Biochemist: A cysteine from the classic glutaredoxin two-cysteine motif lies in the site on our target, a glutaredoxin domain-containing protein from Neptunitalea. The binder is an antibody Fv, with heavy (HC) and light (LC) chains each numbered sequentially.

Target: MVAQNLDHANEKIIVYGSSDCHYCIDTKAYLEDRNIAYVFFDIDINEKALKEMLGKLKNAGISLSSVAIPVIDKEGDIFMNDGDFEEFLEKLNQ

Starting Fv: VH: EVQLQQSGPELEKPGASVKISCKASGYTSTPSFMNWVKQSNGKSLEWIGNIFVYDDDTSYNQKFKGRATLTVDKSSSTAYMQLKSLTSEDSAVYYCARAIFHKTGFDYWGQGTTLTVSS VL: DIQMTQSPASLSASVGETVTITCRASKNIKGFLAWYQQKQGKSPQLLVYNAKDLFEGVPSRFSGSGSGTQFSLKINSLQPEDFGSYYCQHTYEDPLTFGGGTKLEIK

Structural biologist: Every structure and every effect on binding here is computed, not measured.

Biochemist: LC Tyr92, in CDR-L3, hydrogen-bonds through its backbone to target Ser66. Would you call LC p.Tyr92Gln a stronger or weaker binder?

Structural biologist: Much stronger, as predicted, so it becomes the parent sequence. Gln92 only grazes Ser66, but HC Thr30 now hydrogen-bonds to target Asp44, and HC Pro31 meets target Ile43 and Asp44. The benefit may come from that resettling.

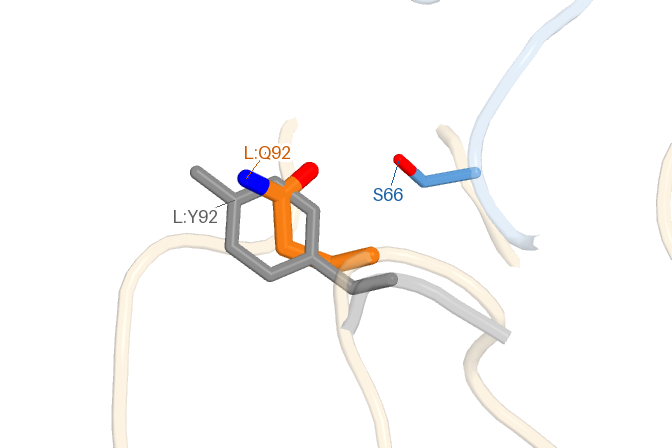
LC p.Tyr92Gln beside target Ser66, with the old side chain gray, the new one orange and target residues blue. Throughout, dashed lines are the polar contacts of just the one model drawn; the text goes by what most predictions agree on, which may be fewer bonds.

Biochemist: LC Tyr49, in the framework, brushes target His22. Could LC p.Tyr49Trp boost affinity?

Structural biologist: No, predicted binding falls sharply. The tryptophan finds no lasting contact, and the contacts don't explain so large a drop.

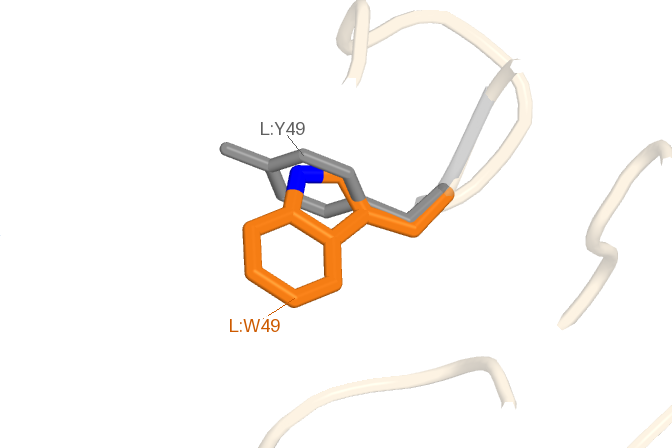
LC p.Tyr49Trp, with the old binder overlaid on the new pose and no target residue near enough to draw.

Biochemist: HC Phe33 and Phe52 touch target Leu64, and Phe52 also Leu54. HC Phe101, in CDR-H3, rests on target Met53, Val67 and Ile69. Should I worry about HC p.Phe33Tyr + p.Phe52Tyr + p.Phe101Asp?

Structural biologist: Yes, binding is predicted to worsen greatly. The Fv docks differently, with both tyrosines at target Glu52 and Asp101 pairing with target Lys12. A charge probably suits the original greasy patch poorly, though this mutant doesn't isolate it.

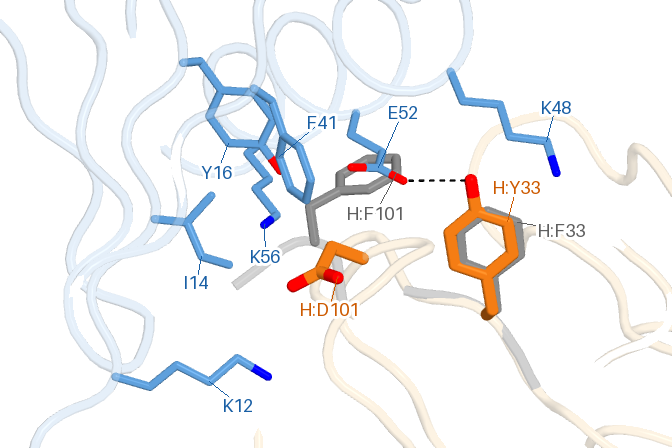
HC p.Phe101Asp + p.Phe33Tyr, with the old binder overlaid on the new pose, among target residues including Lys12, Phe41 and Glu52.

Biochemist: HC Asn50 hydrogen-bonds to target Ser65, LC Thr91 skims Ser65 and Ser66, and LC Tyr49 skims target His22. True or false: HC p.Asn50Arg + LC p.Tyr49Phe + LC p.Thr91Asn hardly matters.

Structural biologist: False; modelled binding deteriorates badly. Asn91 bonds to both serines, but Arg50 loses its bond, Phe49 holds nothing, and HC Thr30 and Pro31 release target Asp44. Arginine may be too long here, though any of the three could be responsible.

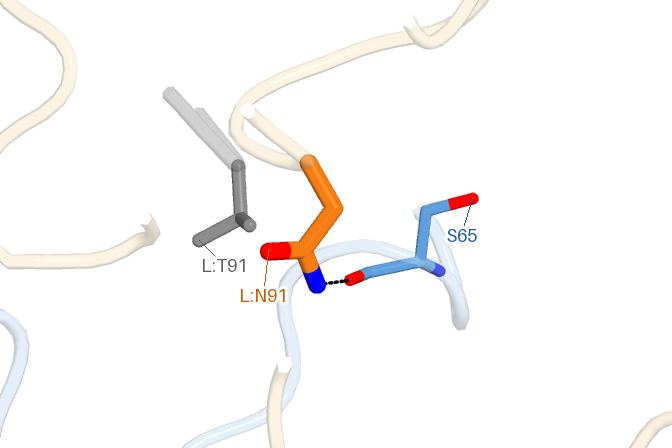
LC p.Thr91Asn beside target Ser65.

Biochemist: HC Tyr54, in CDR-H2, hydrogen-bonds to target Glu47 and lies along Leu50, Lys51 and Leu54. How is binding affected by HC p.Tyr54Arg?

Structural biologist: Negatively, in the prediction. Arg54 forms a salt bridge with Glu47 and keeps Leu50, but leaves Lys51 and Leu54. The ring's broad coverage of this helix seems worth more than a charge pair.

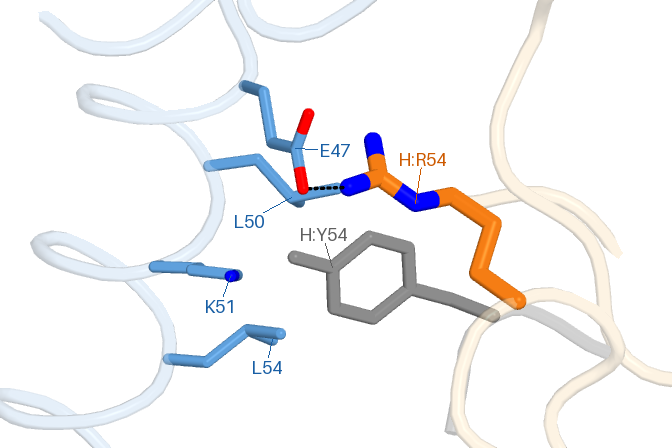
HC p.Tyr54Arg with target Glu47, Leu50, Lys51 and Leu54.

Biochemist: HC Asp57 just reaches target Leu64. With HC p.Asp57Ile, would the complex be more or less stable?

Structural biologist: About equally stable, as modelled, so the parent sequence stays. Ile57 makes no persistent contact, so its hydrophobic surface apparently goes unused.

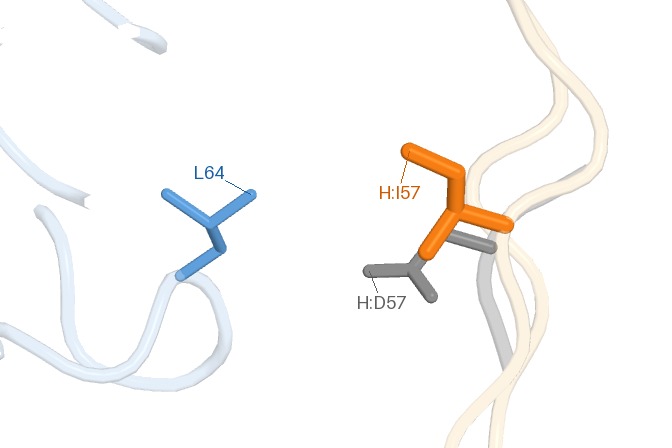
HC p.Asp57Ile near target Leu64.

Biochemist: HC Phe33 leans on target Leu64, which HC Asp57 grazes. Is HC p.Phe33Tyr + p.Asp57Glu stronger or weaker?

Structural biologist: Far weaker, by prediction. Tyr33 bonds to the Leu64 backbone and Glu57 pairs with target Lys58, but HC Asn50 loses target Ser65, and HC Pro31 loses Ile43 and Asp44. The new polar links may pull the Fv out of register.

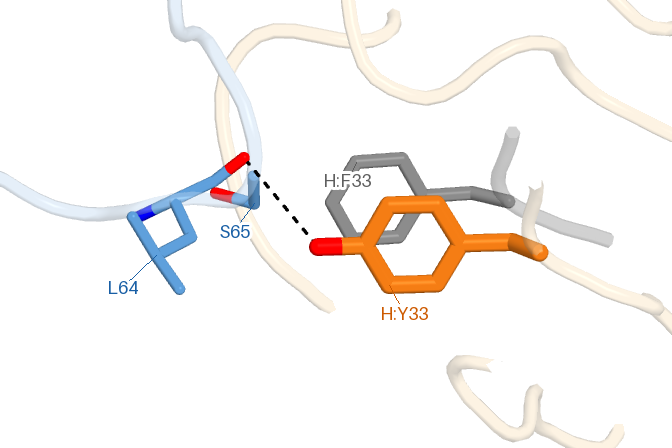
HC p.Phe33Tyr with target Leu64 and Ser65.

Biochemist: HC Phe52 covers target Leu54 and Leu64, HC Thr104 has no stable contact, and LC Gln92 grazes target Ser66. Could HC p.Phe52Leu + HC p.Thr104Pro + LC p.Gln92Tyr boost affinity?

Structural biologist: Yes, predicted binding improves, and this is the new parent sequence. Leu52 keeps Leu54, Pro104 settles against target Ala68, and Tyr92 regains its backbone bond. LC Lys30 also pairs with target Asp82, while HC Tyr54 loses its Glu47 bond. Since removing Tyr92 helped earlier, the HC changes plausibly drive the gain, but neither is isolated.

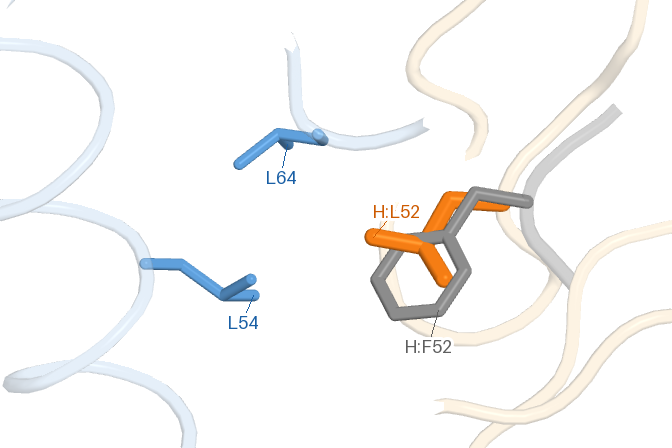
HC p.Phe52Leu with target Leu54 and Leu64.

Biochemist: HC Asn50 bonds to target Ser65, and HC Asp55 pairs with target Lys58. HC Phe101 contacts target Met53, Leu54 and Val67 and bonds backbone to backbone with Ile69. Might HC p.Asn50Asp + p.Asp55Thr + p.Phe101His wreck binding?

Structural biologist: Yes, it is predicted to be far worse. No reliable pose emerges, so I can't describe new contacts. Removing a salt bridge while making a hydrophobic anchor more polar could be the cause.

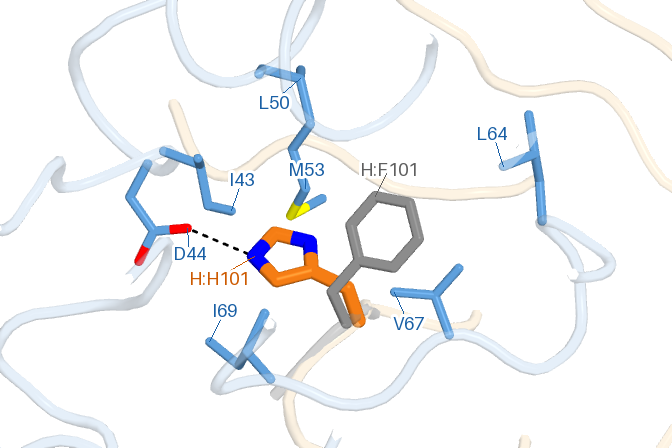
HC p.Phe101His with target residues including Leu50, Met53, Val67 and Ile69.

Biochemist: LC Gly31, in CDR-L1, shares a backbone hydrogen bond with target Asp82. True or false: LC p.Gly31Asn changes binding very little.

Structural biologist: True, as computed, and it isn't kept. Asn31 touches target Gly83 instead, and HC Ser29 bonds to the target Asp44 backbone, perhaps an even trade.

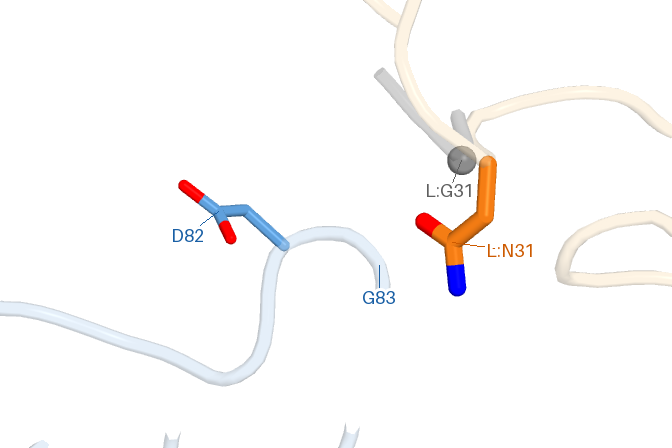
LC p.Gly31Asn with target Asp82 and Gly83.

Biochemist: HC Pro31, in CDR-H1, sits against target Ile43, Asp44 and Leu50, and LC Gly31 has its Asp82 bond. What does HC p.Pro31Ile + LC p.Gly31Met do to binding?

Structural biologist: Predicted binding drops. Ile31 keeps those neighbours and Met31 touches target Asp82 and Gly83, but the backbone bond goes, as does HC Thr30's bond to Asp44. Proline's rigidity may help position Thr30.

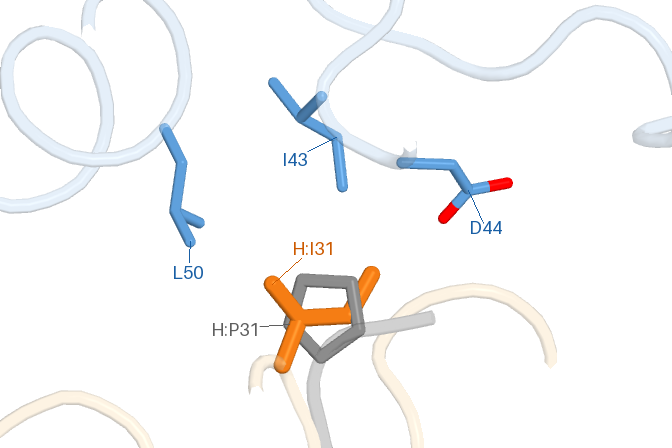
HC p.Pro31Ile with target Ile43, Asp44 and Leu50.

Biochemist: LC Thr91 now bonds through its backbone to target Ser66. Would LC p.Thr91Ser leave the complex more or less stable?

Structural biologist: Predicted stability is about level, so Thr91 stays. LC Leu96 slips off target Ser65, but Ser91 keeps the bond, presumably because it needs no methyl group.

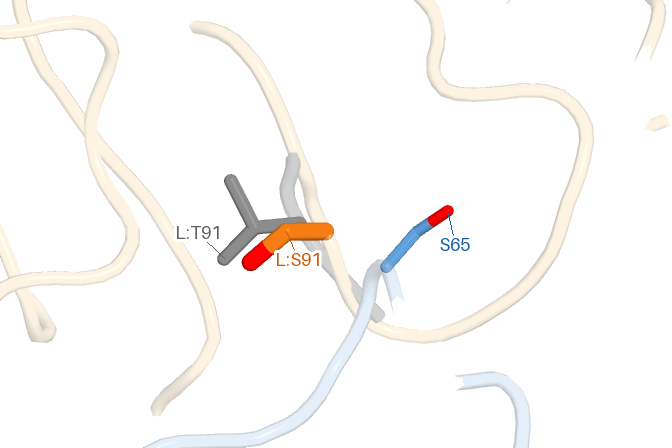
LC p.Thr91Ser beside target Ser65.

Biochemist: Neither HC Asp56 nor HC Ile100 touches the target consistently. Is HC p.Asp56Gly + p.Ile100Thr stronger or weaker?

Structural biologist: Stronger, in the prediction, and it becomes the parent sequence. Gly56 touches nothing and Thr100 only brushes target Val67, but HC Tyr54 recovers its bond to target Glu47. I suspect an indirect effect on loop shape.

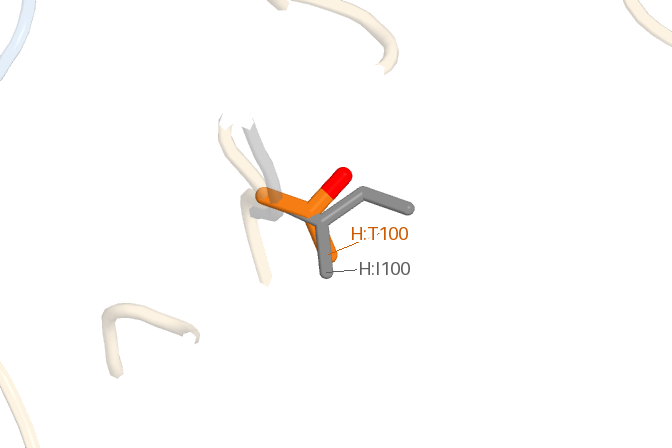
HC p.Ile100Thr, with no target residue near enough to draw.

Biochemist: HC Thr30 bonds to target Asp44, while HC Phe33 and Leu52 meet target Leu64 and Leu54, respectively. Could HC p.Thr30Ile + p.Phe33Trp + p.Leu52Arg raise affinity?

Structural biologist: No, it is expected to fall steeply. Each keeps its neighbour, but Ile30 has no hydroxyl for the bond, and HC Asp55 and Asp57 both lose salt bridges to target Lys58. The added bulk and positive charge may displace CDR-H2.

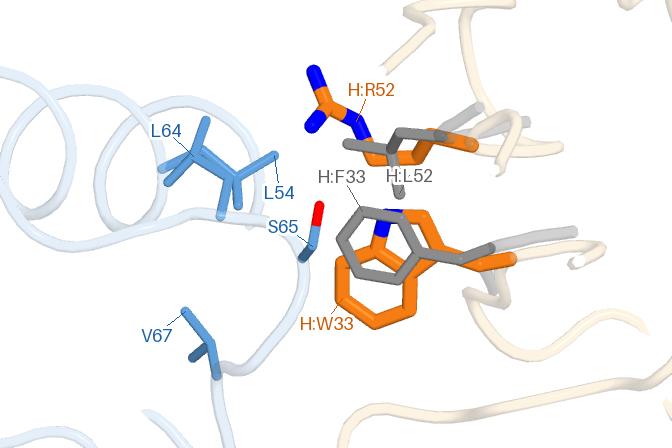
HC p.Phe33Trp + p.Leu52Arg with target Leu54, Leu64, Ser65 and Val67.

Biochemist: HC Pro31 contacts target Ile43, Asp44 and Leu50; HC Phe101, target Met53, Leu54, Val67 and Ile69; and LC Phe32, target Asp82. Should HC p.Pro31Arg + HC p.Phe101Tyr + LC p.Phe32Tyr worry me?

Structural biologist: Yes, modelled binding is much worse. Both tyrosines gain neighbours, but Arg31 keeps only Asp44. HC Thr30, Tyr54 and Pro104 lose target Asp44, Leu54 and Ala68, respectively. Losing proline or burying a hydroxyl could explain it.

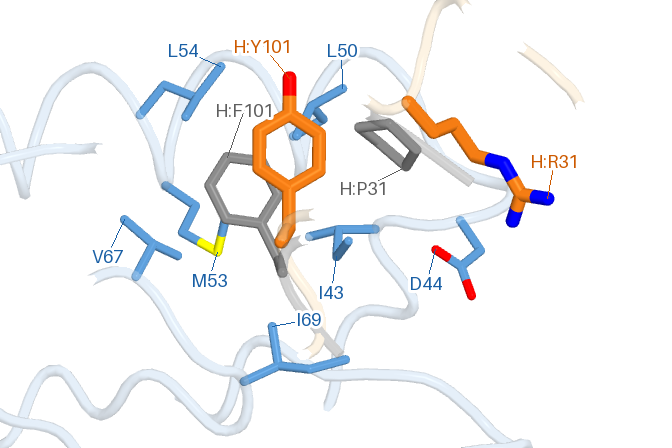
HC p.Phe101Tyr + p.Pro31Arg with target residues including Ile43, Asp44, Met53 and Val67.

Biochemist: Which sequence is best overall?

Structural biologist: The one carrying HC p.Phe52Leu + p.Asp56Gly + p.Ile100Thr + p.Thr104Pro, with LC Tyr92 restored. It is predicted to bind far better than the start, with a confidently modelled interface.

Final Fv: VH: EVQLQQSGPELEKPGASVKISCKASGYTSTPSFMNWVKQSNGKSLEWIGNILVYDGDTSYNQKFKGRATLTVDKSSSTAYMQLKSLTSEDSAVYYCARATFHKPGFDYWGQGTTLTVSS VL: DIQMTQSPASLSASVGETVTITCRASKNIKGFLAWYQQKQGKSPQLLVYNAKDLFEGVPSRFSGSGSGTQFSLKINSLQPEDFGSYYCQHTYEDPLTFGGGTKLEIK

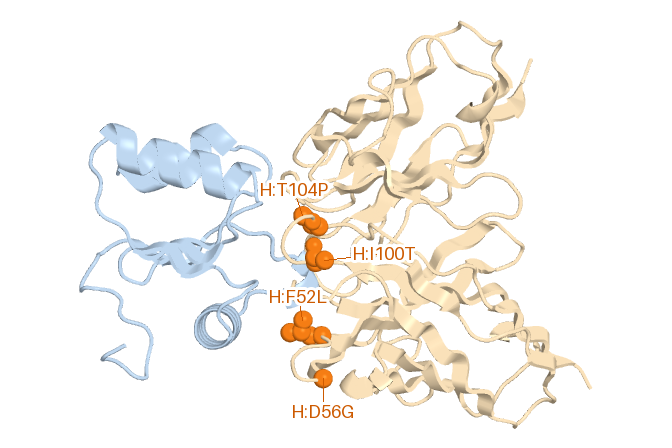
The final complex, target pale blue and binder pale orange, with side chains that differ from the start as orange spheres.

Biochemist: So what does this target want?

Structural biologist: The predictions favor nonpolar side chains over its hydrophobic patch: HC Phe101 on target Met53, Leu54 and Val67, HC Phe33 on Leu64, HC Leu52 on Leu54, and HC prolines 31 and 104 on Ile43 and Ala68. HC Tyr54 supplies a ring for target Leu50 and a hydroxyl for Glu47.

Around that, they favor compact hydrogen-bonding residues, with HC Thr30 and His102 at target Asp44, and HC Asn50 and LC Asp94 at target Ser65. Charges pair at the rim, HC Asp55 and Asp57 with target Lys58, and LC Lys30 with target Asp82.

They disfavor tryptophan at LC 49 and arginine at HC 54. Replacing HC Pro31, Phe33, Asn50 or Phe101 also looks risky, though those changes only appear in combinations. Above all, a new contact is no gain if it unseats the existing ones.